# Notebook: a nanobody against a Thermofilum exosome protein

The target is an exosome protein from the archaeon Thermofilum; the sequence used here may be only one domain of it. Exosomes are complexes that process and degrade RNA.

Target sequence: MELPGLKEPVRIELSCHVHATEDEQKVLRALWNVLPEHMRESGRVSVTSFKARGYYGNPILIITASVSGPEAKEVLEHLFEKLSSEDRKYLSATLNARLQGGKLYLRLNKQKAYAGVIGLSEGDDVIRVVVSFKRK

The binder is a nanobody, numbered here straight along its chain rather than by an antibody scheme.

Starting binder sequence: QVQLVESGGGLVQAGGSLRLSCAASGSISLVLRMGWYRQAPGKQRELVAAINSLGSTNYADSVKGRFTISRDNAKNTVYLQMNSLKPGDTAVYYCNLRKVVGGGRADYWGQGTQVTVSS

The two are predicted to dock like this:
């Protein structure tokens, strides 16, 4: 299913919080499992980590992976292909709420991603996905 | 900082076997892959085998079927089992670890271990 009104994606950014009680390597695995296999070892994925503080001053590590150019479309197509039929229906029904400012916002289940399964989630402890689209 | 210490190199006759080990210590988190490279005199360093954080392996064509990479996550150690060794496998073998840092990806290298295969 093509998403109505979407232009060609030019960038996709994945990010995930690592809370102080979590294994950083397991969270990296969850994030990496979201990417197509052939991209995981390539230099086409820009990856970085950043230390931040949560609301109570607690340490949080943020891992960000991003892909620009034609590979962004491939990642987005991969995500849609791997979603269950139920998730695709839910995404279609909620699409307008996820489109803002020329970007598509998705949240993926962190625990499922660790197990290699791509699924939507609406919780706070998720993999955040931001897709930017070509303007004009 | 990451420190990598290789061991298990040495002199072996053609057809023989060696097992290399690489123990990682220091800031061991956000590891993307670990692997082995080798460099023979007068040649460029080349990838031999790698294993990523998900357990997928990659081998140079020249070692497929003869070498096996494995990892012990509890010990932060990677191994290279080298079977059916040939004189052309003679090289210094370097352990490599690639991880995520604030500036992107960082690679760390061991000091190397000599493998010499005599005919």
């Amino acid at each position: 299913m093509e998403l109505p009104g979407l232009k060609e994606p030019v960038r996709i950014e994945l990010s995930c919080h690592v809370h102080a009680t979590e294994d950083e390597q397991k969270v990296l695995r969850a994030l990496w499992n979201v990417l197509p296999e052939h991209m995981r070892e390539s230099g086409r994925v820009s990856v970085t980590s950043f230390k931040a503080r949560g609301y109570y001053g607690n340490p949080i590590l943020i891992i960000t992976a991003s892909v620009s150019g034609p590979e962004a479309k491939e990642v987005l197509e991969h995500l849609f292909e791997k979603l269950s039929s139920e998730d695709r229906k839910y995404l279609s029904a909620t699409l307008n709420a996820r489109l803002q400012g020329g970007k598509l916002y998705l949240r993926l289940n962190k625990q499922k991603a660790y197990a290699g399964v791509i699924g939507l989630s609406e919780g706070d402890d998720v993999i955040r996905v931001v897709v930017s689209f070509k303007r004009k | 900082q990451v420190q990598l210490v290789e061991s298990g190199g040495g002199l072996v006759q053609a057809g023989g076997s060696l097992r290399l080990s690489c123990a990682a210590s220091g800031s061991i988190s956000l590891v993307l892959r670990m692997g082995w490279y080798r460099q023979a005199p007068g040649k460029q360093r080349e990838l031999v085998a790698a294993i990523n954080s998900l357990g997928s392996t990659n081998y140079a064509d020249s070692v497929k079927g003869r070498f096996t990479i494995s990892r012990d996550n509890a010990k932060n150690t990677v191994y290279l089992q080298m079977n059916s060794l040939k004189p052309g496998d003679t090289a210094v073998y370097y352990c490599n670890l690639r991880k995520v840092v604030g500036g992107g990806r960082a690679d760390y290298w061991g000091q190397g271990t000599q493998v010499t295969v005599s005919s």

The site on the target has two halves. One is helical: E24, Q25, L28, R29, W32 and N33 form a mixed surface, greasy at L28 and W32 and charged at E24 and R29, with R40 nearby. The other is made of strands and loops: S42, G43 and V45 lead into V47, T48 and S49, while L61 and I63 add a greasy patch.

The starting binder lays its first two loops (CDR1 and CDR2) mainly on the helical half and its third (CDR3) on the strand half. Everything below, structures and binding outcomes alike, is computed by a model; nothing has been measured. The starting binder is the first "current lead", and each mutant is compared with the lead of that moment.

## 1. L30→V + G104→I

The binder's L30, in CDR1, packs on the target's E24, L28, L61 and I63, and its backbone hydrogen-bonds to Q25. G104, in CDR3, only grazes V47 and T48. The first swap trims a greasy side chain; the second puts a branched greasy one where there was none.

The L30→V + G104→I mutant is predicted to bind much less strongly, so the lead stays as it is. The model cannot settle on a trustworthy pose, which leaves no new contacts to read. Crowding from the new side chain at 104 is a possible reason, but the two swaps are not separated.

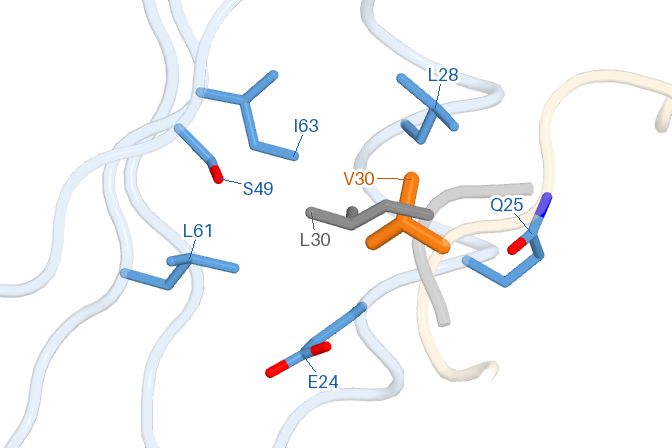
Close-up of L30→V laid onto the earlier design's pose, with the old side chain gray, the new one orange, and the target's E24, Q25, L28, S49, L61 and I63 blue. The close-ups each come from a single predicted structure, whose polar contacts are dashed; the text follows the consensus of the predictions, so the two can differ.

## 2. N52→D + G102→Q

N52, in CDR2, hydrogen-bonds to the target's E41. G102, in CDR3, makes a backbone hydrogen bond to T48. One swap exchanges a neutral amide for a negative charge; the other adds a long polar side chain to a bare glycine.

The N52→D + G102→Q mutant is predicted to bind the target far more avidly than the current lead. It becomes the new lead, carrying D52 and Q102 forward. The direct contacts do not explain this: D52 now sits near E41, which has the same charge, and Q102 touches T48 and S49 only lightly. Elsewhere, L54 gains packing on W32 and G103 gains a backbone bond to T48, while V101 loses one to S49. Those gains may contribute, but neither swap can be credited alone.

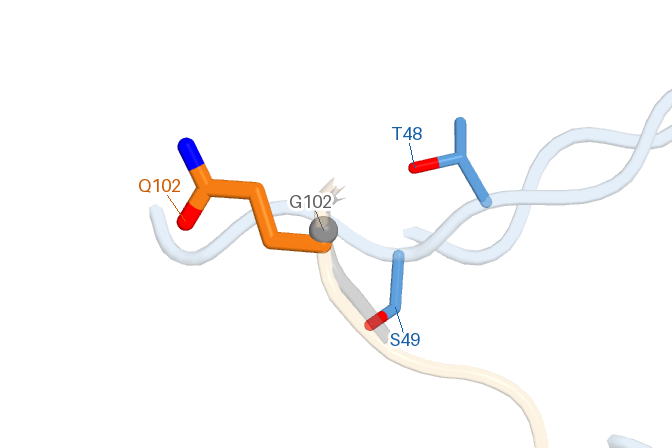
Close-up of G102→Q beside the target's T48 and S49.

## 3. D52→N + V101→G

D52 lies close to the like-charged E41. V101, in CDR3, holds T48 through a backbone hydrogen bond. This mutant restores the original asparagine at 52 and strips the side chain from 101.

D52→N + V101→G is predicted to weaken binding, and the lead is unchanged. N52 regains its hydrogen bond to E41 and packs on it, and G101 bonds backbone to backbone with S49. Against that, V101's bond to T48 is gone, as are G103's bond to T48 and L54's packing on W32. These losses plausibly outweigh the friendlier contact with E41.

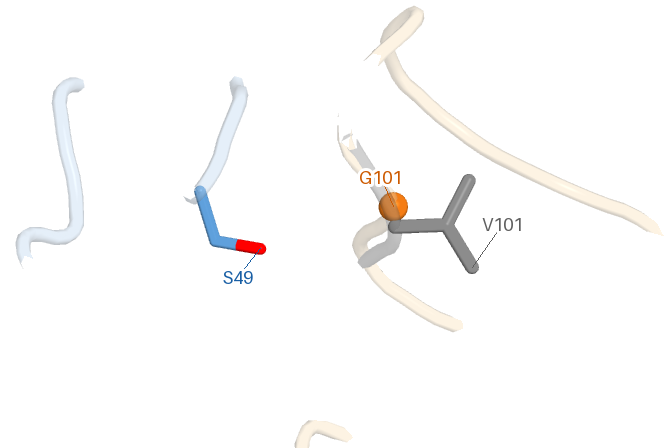
Close-up of V101→G beside the target's S49.

## 4. V31→H + G104→H

V31, in CDR1, contacts the target through its backbone, which hydrogen-bonds to Q25. G104 brushes V47 and T48. Both positions receive histidine, an aromatic ring with polar nitrogens.

Of the two, the current lead and the V31→H + G104→H mutant, the better predicted binder is the current lead, by a wide margin. It stays in place. No reliable pose emerges, so the contacts cannot say which histidine does the harm; adding bulk at two places at once is one plausible cause.

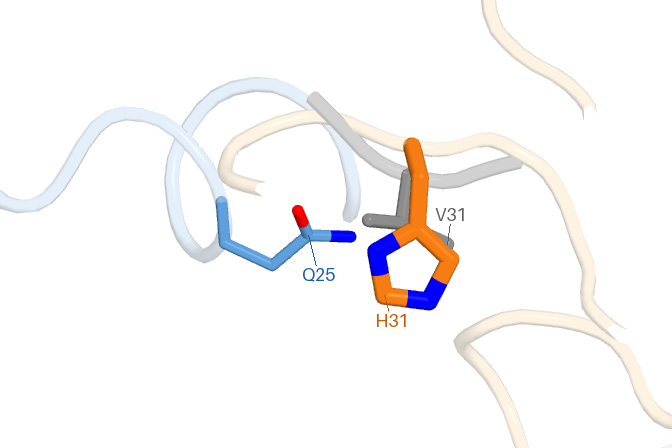
Close-up of V31→H laid onto the earlier design's pose, near the target's Q25.

## 5. G104→I + R105→M

G104 makes its usual light contact with V47 and T48. Its neighbor R105 does more: its side chain hydrogen-bonds to the backbone of S42 and V45 and packs on V47. Methionine keeps some length at 105 but loses the charge and the hydrogen-bonding group.

Adding G104→I + R105→M to the binder should make binding much weaker, according to the prediction. The lead stands. The interface is not confidently modelled, but methionine cannot replace arginine's polar bonds, which probably accounts for part of the drop.

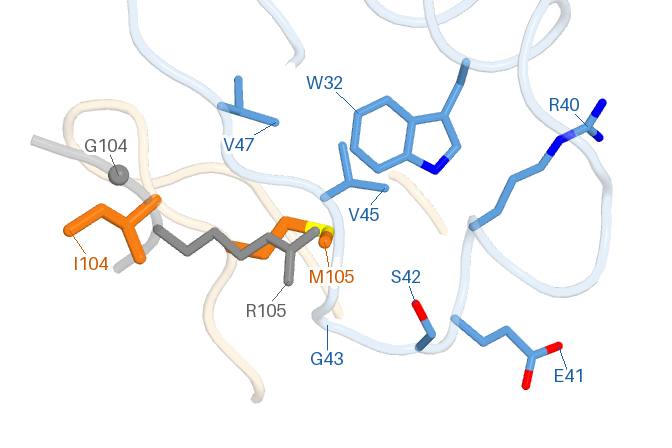
Close-up of R105→M and G104→I, with the target's W32, R40, E41, S42, G43, V45 and V47.

## 6. G104→T + R105→S

The same pair of positions changes again, this time to small polar residues. Threonine adds a modest side chain at 104, and serine can still hydrogen-bond at 105 but is much shorter than arginine.

The G104→T + R105→S mutant is predicted to bind less strongly, and the lead is kept. This time there is a pose to read. T104 still only skims V47 and T48, while S105 bonds to the backbone of V47 and no longer reaches S42 or V45. D52 forms a salt bridge with R40, and G103 trades its bond to T48 for one to S49, but V101 loses its bond to T48. Serine's short reach is a likely part of the cost.

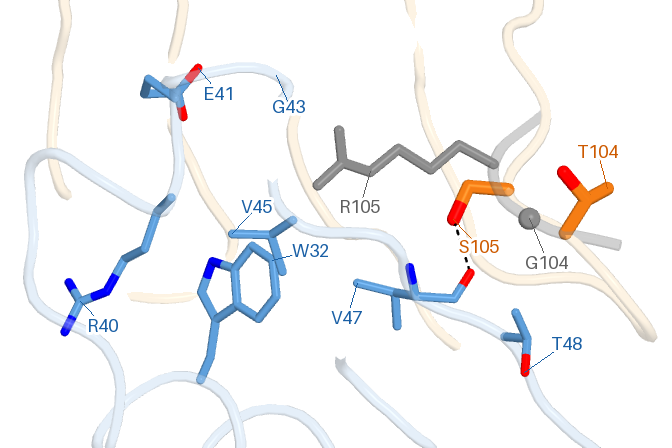
Close-up of R105→S and G104→T, with the target's W32, R40, E41, G43, V45, V47 and T48.

## 7. L54→V + V101→L

L54, in CDR2, packs on R29, W32, N33 and R40 in the lead. V101 supplies its backbone bond to T48. One swap shortens a greasy side chain and the other lengthens one.

The L54→V + V101→L mutant is predicted to bind the target less avidly than the current lead, which carries on. V54 keeps R29, W32 and N33 but loses R40, as might be expected of a shorter side chain. L101 touches T48 and S49 only slightly. CDR3 loosens elsewhere too: V100 loses S49, G103 loses T48 and R105 loses S42.

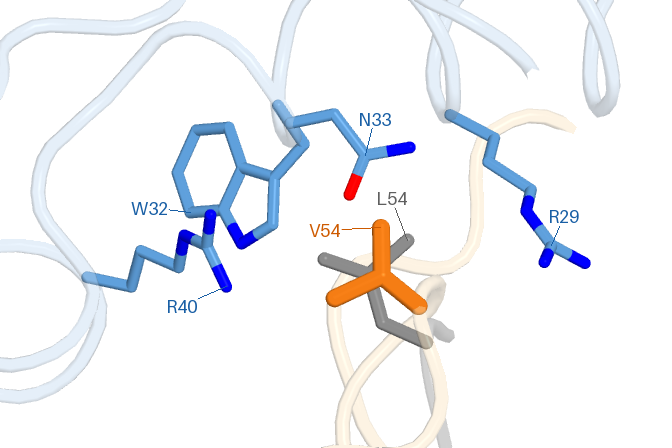
Close-up of L54→V with the target's R29, W32, N33 and R40.

## 8. G103→L + R105→F

G103 bonds to T48 through its backbone, and R105 holds S42, V45 and V47 as before. Leucine adds greasy bulk at 103, and phenylalanine replaces a charged chain with an aromatic ring.

G103→L + R105→F is predicted to weaken binding severely, so the lead does not move. The model commits to no clear arrangement. Phenylalanine cannot make arginine's side-chain hydrogen bonds, a likely contributor, though L103 may matter as well.

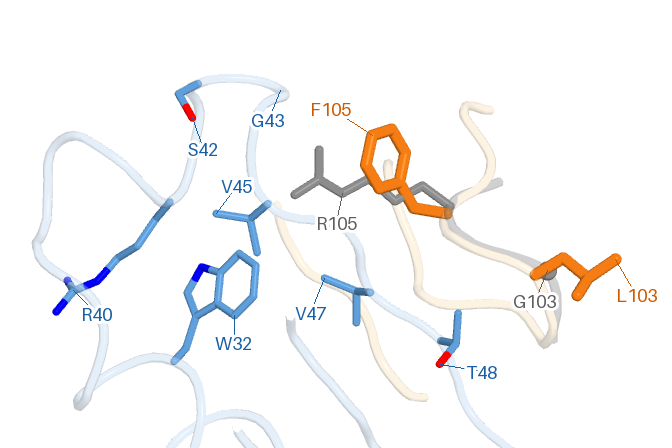
Close-up of R105→F and G103→L, with the target's W32, R40, S42, G43, V45, V47 and T48.

## 9. Q102→H + G104→Y

Q102 lightly touches T48 and S49, and G104 does the same with V47 and T48. Both swaps bring in rings, the larger at 104.

Of the current lead and the Q102→H + G104→Y mutant, the better predicted binder is again the current lead, and the gap is large. It remains the reference. With no dependable pose, the reason stays open; tyrosine's size in place of a glycine is the simplest suspect.

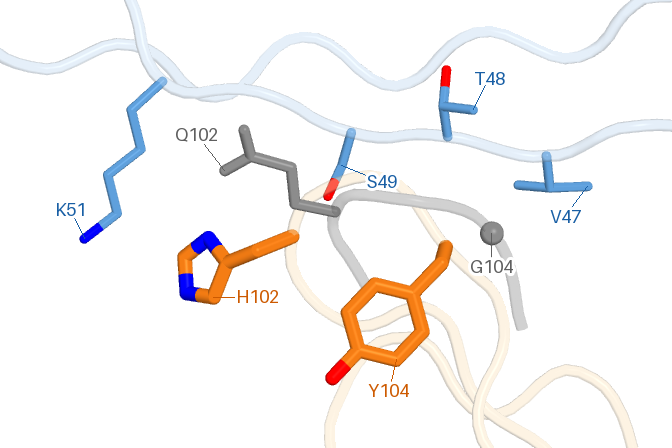
Close-up of Q102→H and G104→Y, with the target's V47, T48, S49 and K51.

## 10. D52→G + G104→D

D52 sits by E41, and G104 rests lightly against V47 and T48. The swaps remove the negative charge from 52 and place one at 104.

Adding D52→G + G104→D to the binder is predicted to make binding much weaker. The lead holds. No trustworthy pose comes out, so no contacts explain the fall. A charged side chain beside greasy V47 may fit poorly, but the loss of D52 is not ruled out.

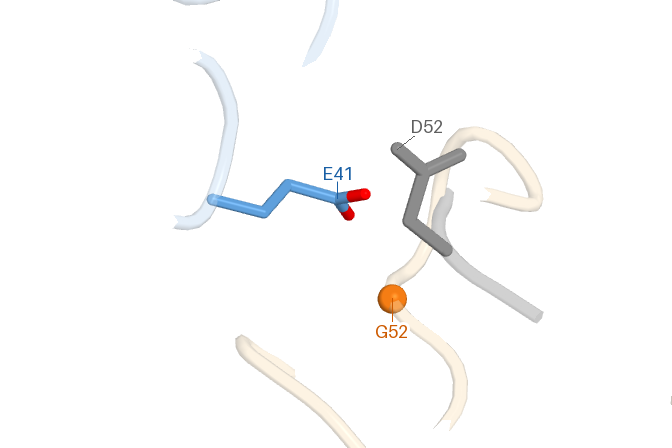
Close-up of D52→G near the target's E41.

## 11. L32→I + D52→N

L32, in CDR1, packs on L28 and W32. D52 is the like-charged neighbor of E41. Isoleucine matches leucine in size but branches differently; asparagine removes the charge.

The L32→I + D52→N mutant is predicted to bind less strongly, and the lead is retained. I32 loses L28 and only grazes W32 and V47. N52 again bonds to E41 and packs on it, while L54 gives up W32. Weaker greasy contact around W32 is the likely cost.

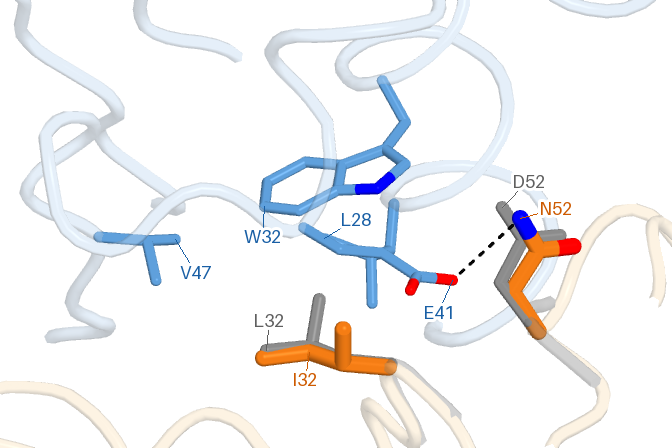
Close-up of L32→I and D52→N, with the target's L28, W32, E41 and V47.

## 12. S29→P + L32→M

S29, in CDR1, hydrogen-bonds to E24, and L32 packs on L28 and W32. Proline has no side-chain hydroxyl; methionine is greasy, longer and more flexible than leucine.

The S29→P + L32→M mutant is predicted to bind the target far less avidly than the current lead, which stays. P29 packs on E24 but no longer bonds to it. M32 keeps W32 and picks up V47 but leaves L28. The lost polar bond to a charged residue probably hurts, though the contacts alone hardly account for so large a drop.

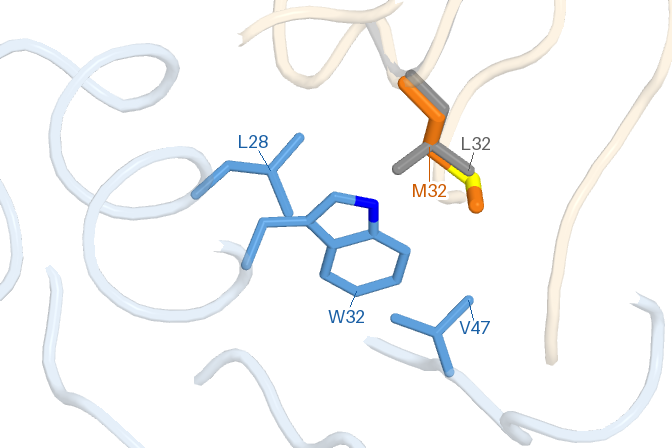
Close-up of L32→M with the target's L28, W32 and V47.

## 13. L30→P + V101→T

In the lead, L30 packs on E24, L28 and I63, with its backbone bonded to Q25. V101 bonds to T48. Proline is smaller and more rigid than leucine; threonine is close to valine in size but polar.

L30→P + V101→T is predicted to weaken binding, and the lead is unchanged. P30 packs on L28 and L61 but loses E24, I63 and the bond to Q25. T101 and Q102 both gain backbone bonds to S49, while G103 loses T48 and L54 loses N33. The reduced hold of residue 30 is a reasonable explanation, though not an isolated one.

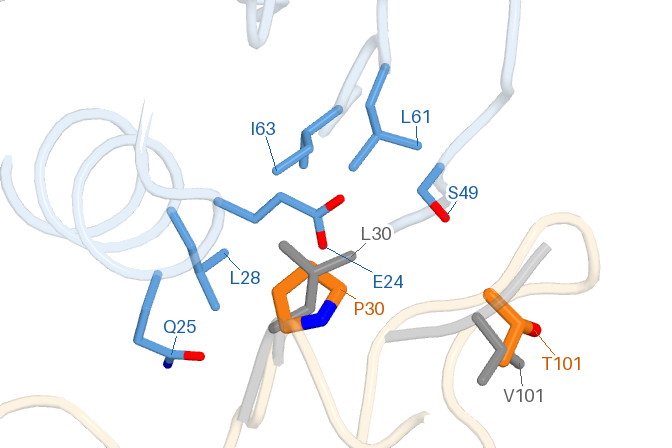
Close-up of L30→P and V101→T, with the target's E24, Q25, L28, S49, L61 and I63.

## 14. Q102→M + G104→V

Q102 and G104 make only light contacts, with T48 and S49 and with V47 and T48. Both swaps add greasy character next to a partly polar strand.

Of the two, the current lead and the Q102→M + G104→V mutant, the better predicted binder is the current lead, by a large margin. It is kept. No credible pose is available, so any reason is tentative; a side chain at 104 may simply be poorly accommodated.

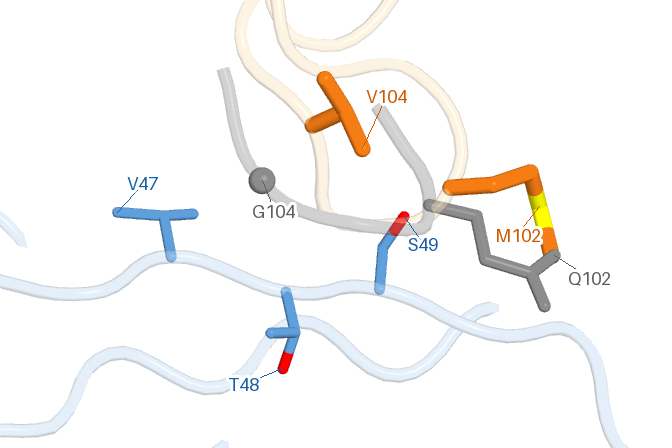
Close-up of Q102→M and G104→V, with the target's V47, T48 and S49.

## 15. S53→V + L54→I

S53, in CDR2, lightly touches Q25, R29 and W32. Next to it, L54 packs on R29, W32, N33 and R40. Valine replaces a small polar side chain with a greasy one, and isoleucine moves the branch point of a side chain of equal size.

Adding S53→V + L54→I to the binder is predicted to make binding tighter. This mutant becomes the lead, with V53 and I54 carried forward. V53 packs on L28, R29 and W32; I54 keeps W32, N33 and R40 but drops R29. The extra greasy contact with L28 and W32 is the likely gain, with the two swaps untested apart.

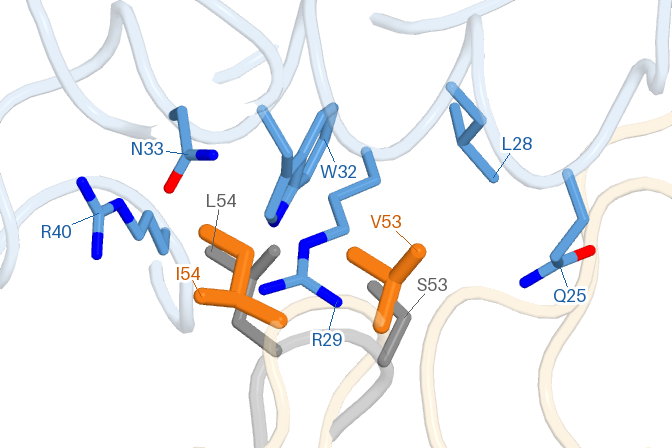
Close-up of L54→I and S53→V, with the target's Q25, L28, R29, W32, N33 and R40.

## The overall best

The last lead is the overall best, and its predicted binding is far stronger than the starting binder's. It carries N52→D, S53→V, L54→I and G102→Q.

Final binder sequence: QVQLVESGGGLVQAGGSLRLSCAASGSISLVLRMGWYRQAPGKQRELVAAIDVIGSTNYADSVKGRFTISRDNAKNTVYLQMNSLKPGDTAVYYCNLRKVVQGGRADYWGQGTQVTVSS

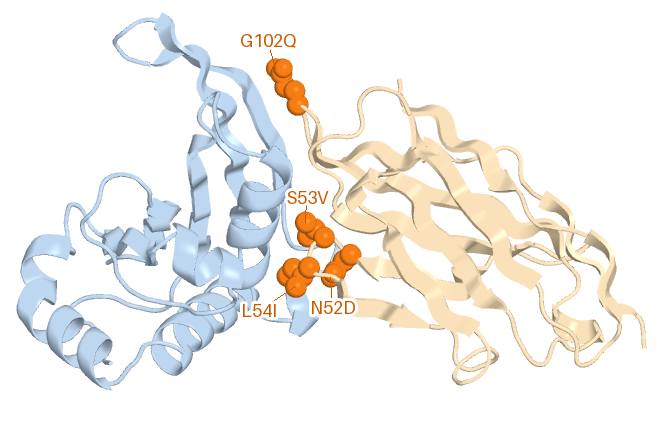
The whole final complex, target pale blue and binder pale orange, with the side chains that differ from the start as orange spheres.

## What this target wants from a binder

Over the helical half, the predictions favor greasy side chains of the right size. Leucine at 30 and 32 covers L28, W32 and the L61/I63 patch, and every replacement tried there is predicted to do worse, always alongside another swap. Valine at 53 with isoleucine at 54 extends that cover, while valine at 54, tested with a change at 101, loses R40. Serine at 29 offers E24 a polar partner that proline cannot.

Over the strand half, they favor arginine at 105, long and polar enough to reach the backbone of S42 and V45; methionine, serine and phenylalanine are all predicted to fare worse, each with a neighbor changed too. Valine at 101 is also predicted to outperform glycine, leucine and threonine, again only in paired tests.

Position 104 is best left as glycine, as far as the predictions go. Isoleucine, histidine, threonine, tyrosine, aspartate and valine all accompany predicted losses, most of them large, though never as single swaps.

Two preferences remain unexplained. Aspartate at 52 is favored despite facing E41, and restoring asparagine brings back a hydrogen bond yet goes with weaker predicted binding. Glutamine at 102 is favored despite its light contacts. The safer lesson is to judge a swap by the whole modelled interface, not by one new bond.